# Fitting a helical minibinder to a DUF2789 domain

The chemical problem at this site is how to cover a patch of nonpolar side chains while accommodating the acidic groups and exposed backbone around it. The target was a DUF2789 domain-containing protein from Pseudomonadota, and the binder was a 72-residue miniprotein. All structures and outcomes here are predictions, with no affinity measurements behind them.

Target sequence: MPIHSPEFIERCASFSDLFEQLGLPSSPVQIADFITEHHPLPDEVLLADAPFWSTAQAQFLREQKQLDEPPWAILIDQLSAALRD

Starting binder: SAEHDARILAMVLRSAIHHEAQQAETIEALARLAEKLVEDVYREIKNPDLIKMGLRIVAEIVEKRLKELRAQ

In the starting model, the binder's first helix lay across target F15, P28, V29, I31, A32 and I35. Each mutant was made from the working design, meaning the best so far, and compared with it. Substitutions always refer to the binder.

## 1. I8->S and V12->L

Binder I8 rested against target A32 and I35, and V12 against target P28, I31 and A32. Against the working design, this mutant lost heavily on predicted affinity. No reliable bound arrangement emerged. Serine removes nonpolar surface and leucine adds bulk, so either could have spoiled the fit.

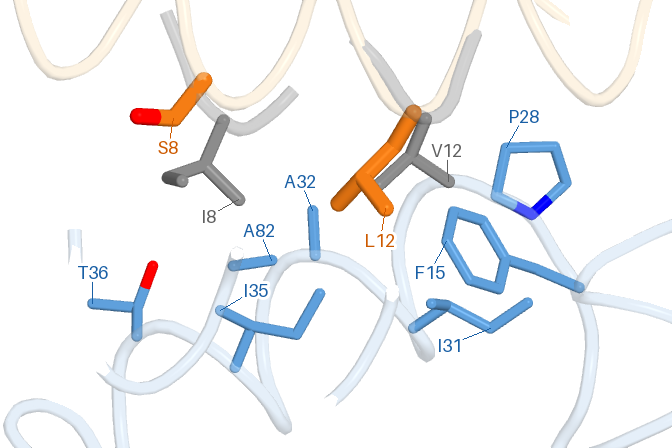
I8->S and V12->L laid onto the earlier pose near target P28, I31, A32 and I35, with old side chains gray, new ones orange and target residues blue. Here and below, any dashes link polar atoms that lie close in one sampled model; the text counts only contacts that most of the models share.

## 2. S15->I

Binder S15 sat against target F15. The substitution was expected to weaken the complex. Isoleucine still touched F15, so a larger hydrocarbon beside the ring was not enough. The position may favor a polar group.

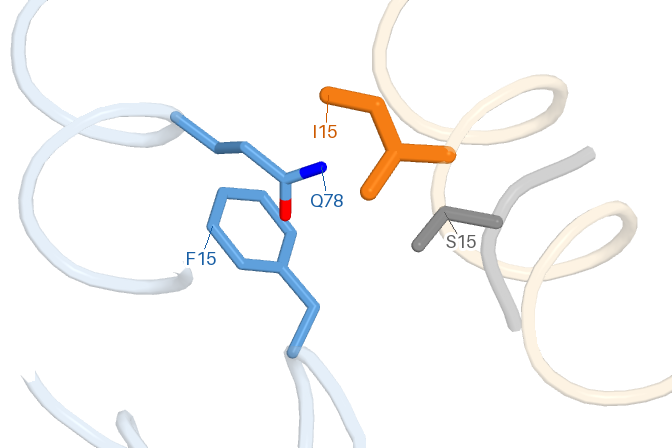
S15->I with target F15 and Q78.

## 3. D5->P

Binder D5 only grazed target T36. The change was roughly neutral for predicted binding. Proline settled against T36, and binder H4 gained a hydrogen bond to target H39. Proline is often tolerated near the start of a helix, but these contacts brought no clear benefit, and the substitution was not kept.

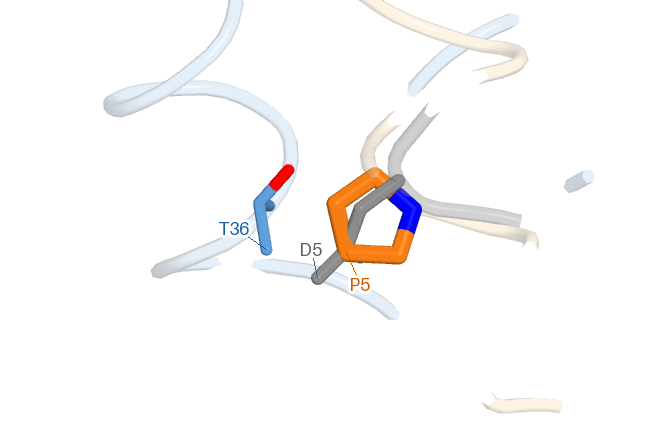
D5->P beside target T36.

## 4. L9->K

Binder L9 covered target V29 and A32. Computed affinity turned out much lower, and the mutant could not be placed on the target with confidence. Those target side chains offer nothing to compensate lysine's charge, which probably made it a poor replacement.

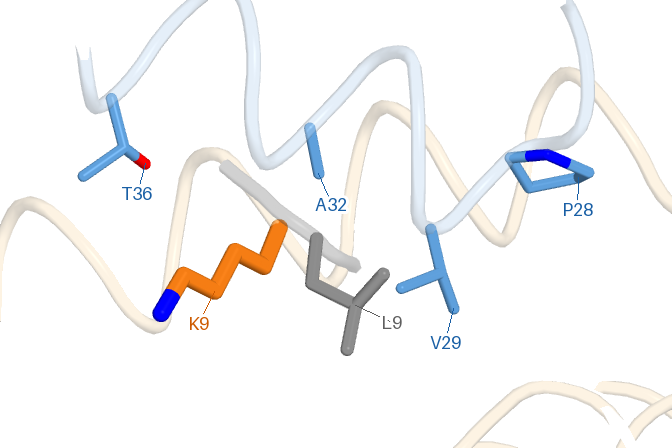
L9->K laid onto the earlier pose near target P28, V29, A32 and T36.

## 5. I45->L

Binder I45, in a loop, made marginal contact with target V29. The mutant about tied with the working design on predicted affinity. Leucine was equally peripheral, so the shape of the side chain probably mattered little. I45 stayed.

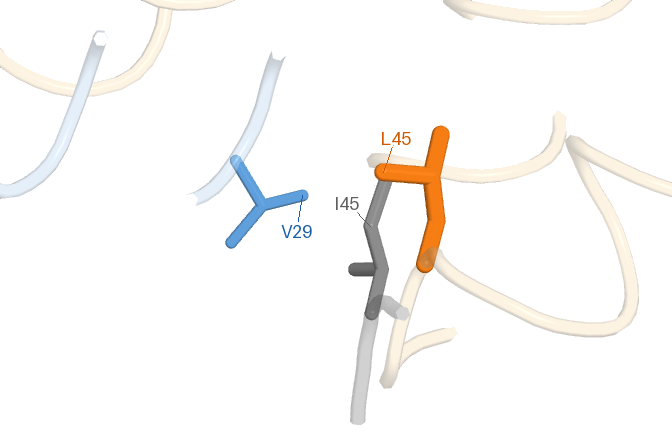
I45->L near target V29.

## 6. R7->K and V12->A

Binder R7 formed a salt bridge with target D85, while V12 lay against target P28, I31 and A32. The pair was expected to weaken the complex greatly. No dependable pose was found. Lysine keeps the charge but has less reach, and alanine could leave a gap over the nonpolar patch. Their effects could not be separated.

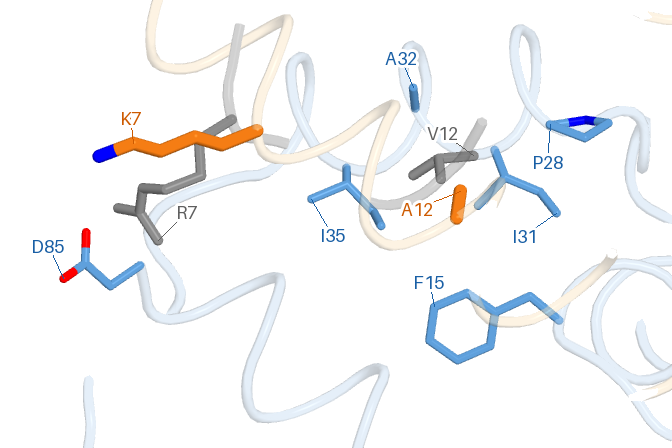
R7->K and V12->A with target P28, I31, A32 and D85.

## 7. H19->L

Binder H19 lay along target C12, A13 and S14 and hydrogen-bonded to the C12 backbone. The change badly hurt predicted binding, leaving the bound position uncertain. Leucine has neither a flat ring nor a side-chain hydrogen-bonding group, and either might matter against this target loop.

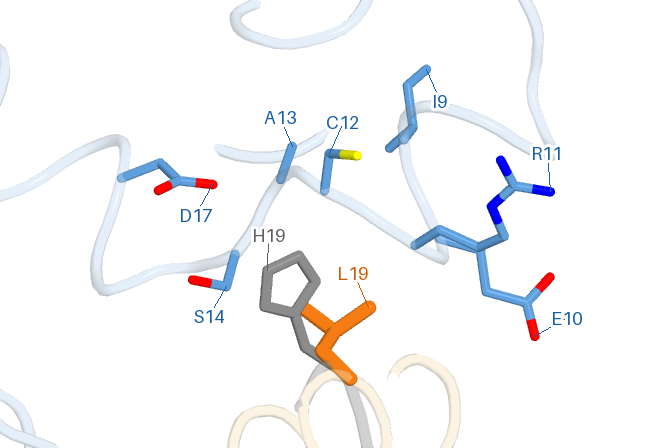
H19->L beside target C12, A13 and S14.

## 8. S15->T

Binder S15 was in contact with target F15. Modelled affinity came out essentially unchanged, so serine stayed. Threonine kept the contact. Because it branches at the same carbon as isoleucine, branching alone seems unlikely to explain mutant 2, and retaining a hydroxyl may have been the difference.

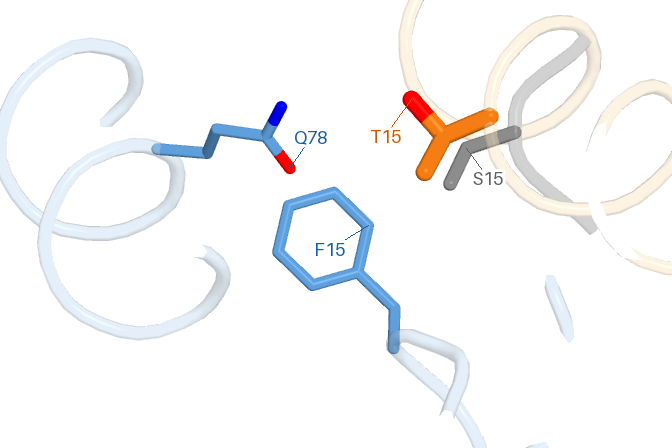
S15->T with target F15 and Q78.

## 9. I8->E

Binder I8 occupied the surface formed by target A32 and I35. This mutant fell far behind the working design in predicted affinity and had no trustworthy pose. Burying a carboxylate against hydrocarbon costs it its hydrating water, a likely penalty here. I8 apparently needed to stay nonpolar, which would also fit mutant 1.

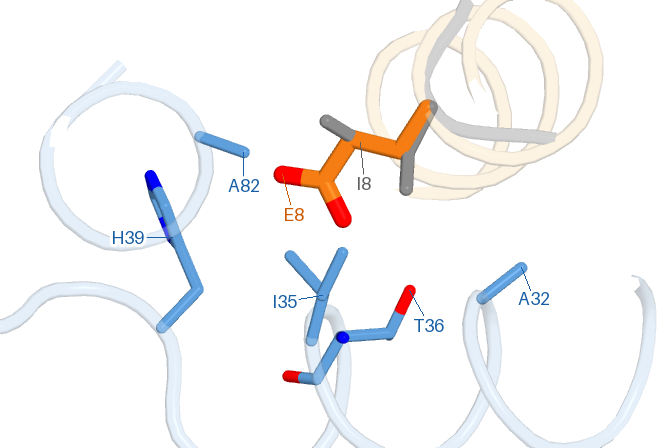
I8->E laid onto the earlier pose near target A32, I35 and T36.

## 10. D5->Y and E25->R

Binder D5 just brushed target T36, and E25, in a loop, had no persistent target contact. Together the substitutions were expected to strengthen the complex greatly, and this became the working design.

Y5 spread over target A32, D33 and T36 and hydrogen-bonded to D33, while R25 formed a salt bridge with target E7. Binder L9 also reached target P28, and binder S15 gained a hydrogen bond to the target F15 backbone. Replacing carboxylates with partners for the target's acidic groups plausibly helped, though neither substitution can be credited alone.

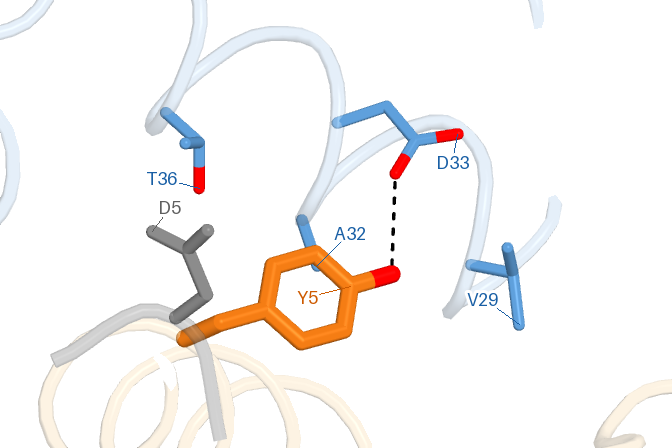
D5->Y with target V29, A32, D33 and T36.

## 11. Q23->I

Binder Q23, in the first helix, had no lasting contact with the target. The change was very damaging to predicted binding. Isoleucine made no steady contact either, but the pose shifted and binder S15 lost its hydrogen bond to the target F15 backbone. The effect was presumably indirect, and the contacts do not reveal its cause.

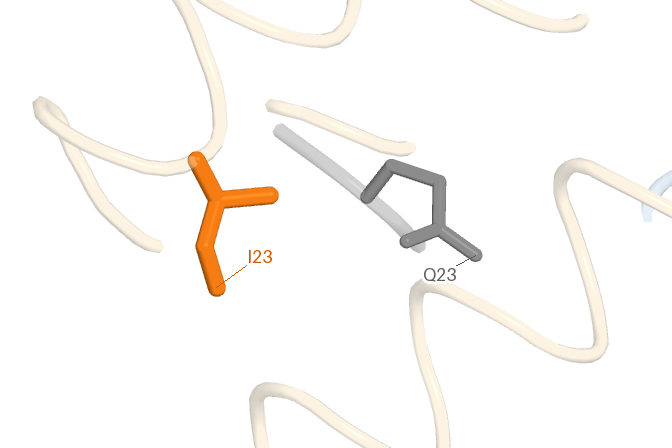
Q23->I with the old binder laid onto the new pose and no target residue close enough to draw.

## 12. V12->L

In the working design, binder V12 touched target F15, P28 and I31. Predicted affinity with leucine turned out lower. L12 kept those neighbors and added target A32, but binder S15 lost its hydrogen bond to the target F15 backbone. The extra bulk may have kept the helix from seating properly, so touching more of the target did not mean fitting it better.

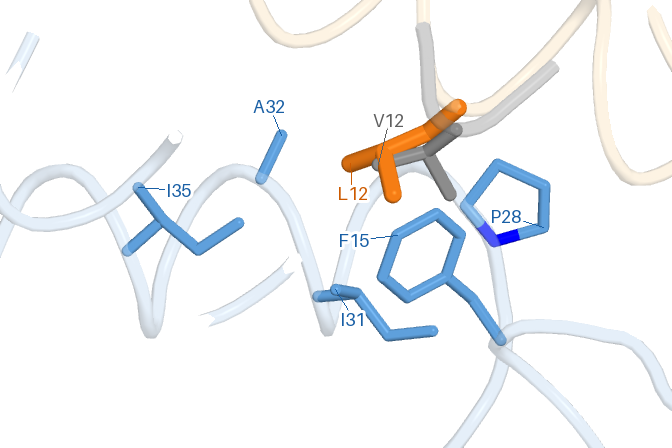
V12->L among target F15, P28, I31 and A32.

## 13. S15->N

Binder S15 leaned on target F15 and hydrogen-bonded to its backbone. The mutant won on predicted affinity and became the working design. Asparagine preserved both interactions, while binder L9 lost contact with target P28. The contacts alone do not explain the gain, but the amide may meet the backbone with better geometry. That would fit the polar preference suggested by threonine and isoleucine.

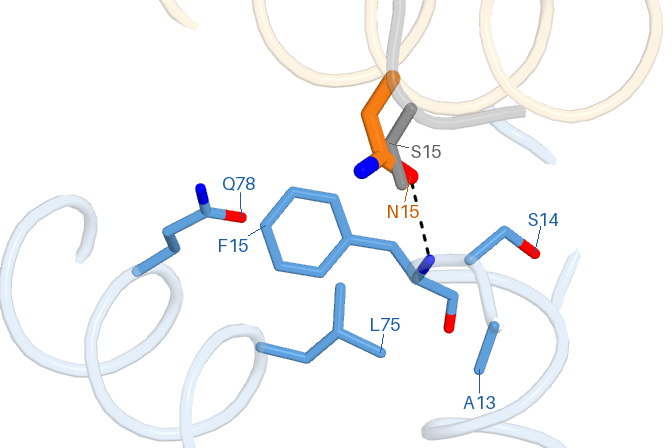
S15->N near target S14, F15 and Q78.

## 14. I17->V

Binder I17 did not consistently touch the target. The substitution was expected to leave the complex about as stable as before, and it was not retained. Valine also stayed off the interface, although binder N15 picked up contact with target S14. Trimming one carbon here apparently cost little.

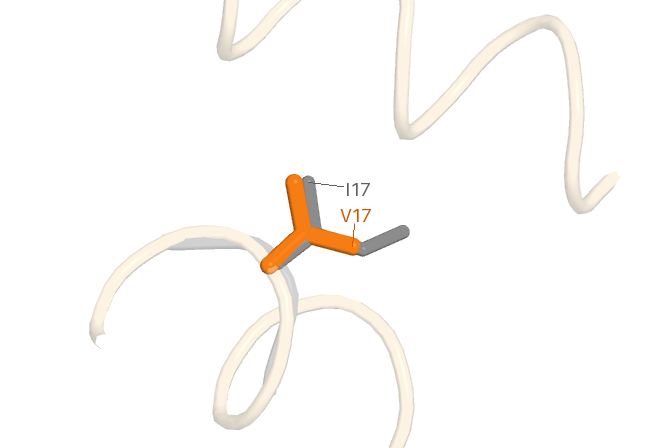
I17->V, with no target residue close enough to draw.

## 15. L9->F and L13->M

Binder L9 lay over target V29 and A32, and L13 over target P28. The pair severely hurt predicted binding. Both replacements kept the same partners, so the contacts offer no explanation. A rigid ring or a more flexible methionine may have fitted less well than leucine, despite remaining hydrophobic.

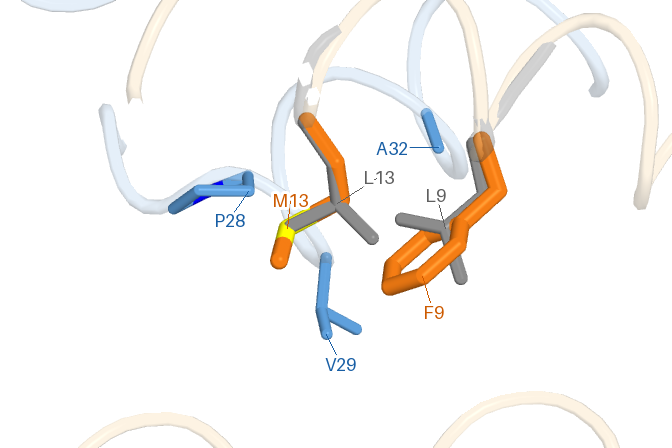
L9->F and L13->M against target P28, V29 and A32.

## 16. V12->Q

Binder V12 now rested on target P28 and I31. Computed affinity with glutamine was far lower. Q12 reached target F15 as well, but binder M11 lost its contact with that ring. A longer, polar side chain probably both crowded the site and lacked hydrogen-bond partners. Together with the leucine result, this pointed to a compact nonpolar residue.

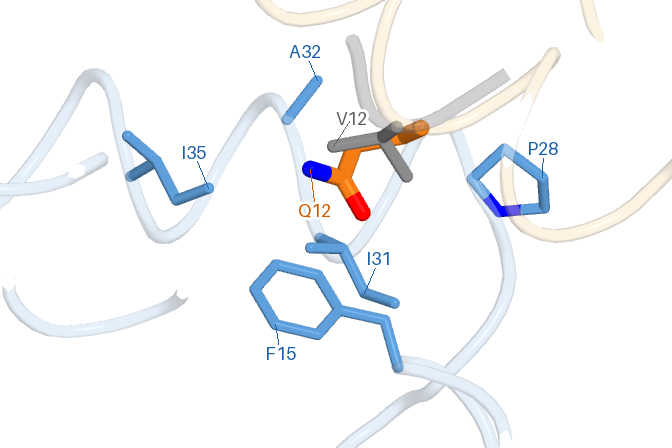
V12->Q among target F15, P28 and I31.

## 17. R7->I and H19->F

Binder R7 was paired with target D85, and H19 lay along target C12, A13 and S14. The mutant lost to the working design on predicted affinity. I7 had no steady target contact, whereas F19 kept histidine's neighbors. Losing the salt bridge is a plausible cause, but phenylalanine's lack of polar atoms could also have contributed.

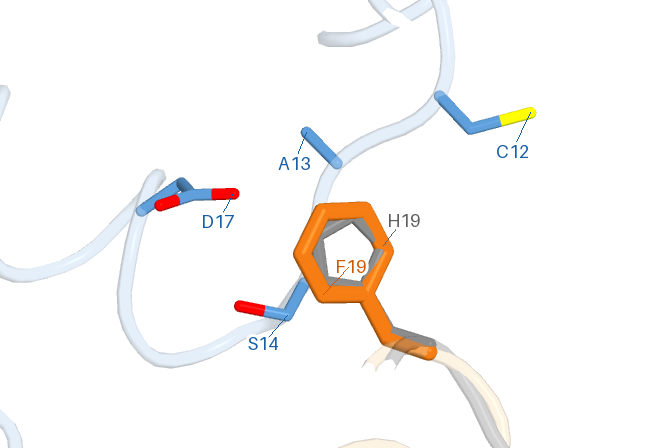
H19->F beside target C12, A13 and S14.

## 18. Y5->F and R7->W

Binder Y5 covered target A32, D33 and T36 and hydrogen-bonded to D33, while R7 bridged to target D85. These substitutions were expected to weaken the complex. F5 kept A32 and D33 but lost T36 and the hydrogen bond, and W7 only skimmed D85. Binder L9 regained target P28. Both replacements removed a polar partner for an aspartate, so either could account for the decline.

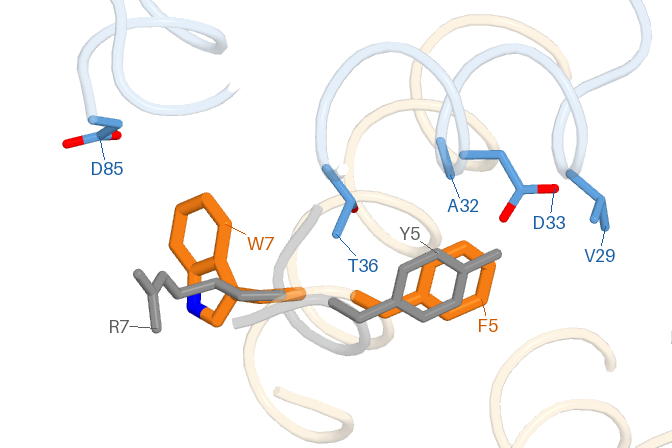
Y5->F and R7->W with target A32, D33, T36 and D85.

## 19. A16->V

Binder A16 scarcely reached target P28. The change helped predicted binding and was carried forward. Valine made fuller contact with the proline ring, and binder N15 gained contact with target S14. The added methyl groups probably filled space that alanine had left open.

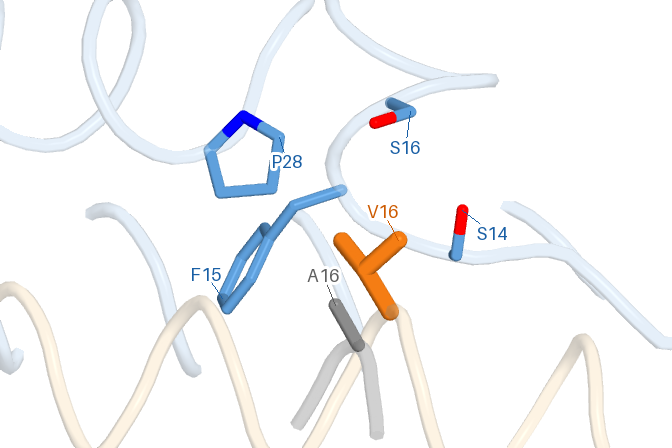
A16->V near target S14, F15, S16 and P28.

## The resulting design

Mutant 19 was the best overall, carrying D5->Y, S15->N, A16->V and E25->R. Its interface was modelled with confidence, and its predicted binding was far better than that of the starting design.

Final binder: SAEHYARILAMVLRNVIHHEAQQARTIEALARLAEKLVEDVYREIKNPDLIKMGLRIVAEIVEKRLKELRAQ

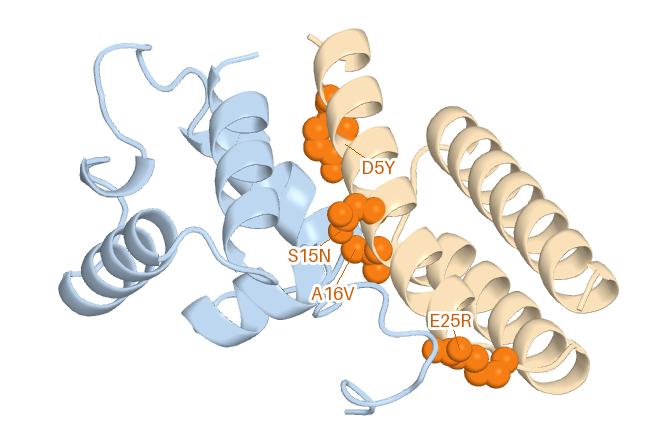
The final complex, with the target pale blue, the binder pale orange and side chains that differ from the start shown as orange spheres.

## What this target wants from a binder

The predictions favored a helix with a closely fitted nonpolar face. Binder I8 covered target A32 and I35, L9 covered target V29 and A32, and V12 sat on target P28 and I31. Binder L13 and V16 also met target P28, and M11 met target F15. Size had to suit the position, since more bulk was favored at 16 but not at 12.

Around that face, the predictions favored polar partners: binder Y5 for target D33, R7 for target D85, R25 for target E7, and N15 for the target F15 backbone. The evidence for positions 5, 7 and 25 came largely from paired substitutions. Binder H19 along target C12 to S14 was best left alone, and H4 contacted target H39 and the D85 backbone.

The models argued against charge at binder positions 8 and 9, longer side chains at 12, isoleucine at 15 or 23, leucine at 19, and the L9->F and L13->M combination.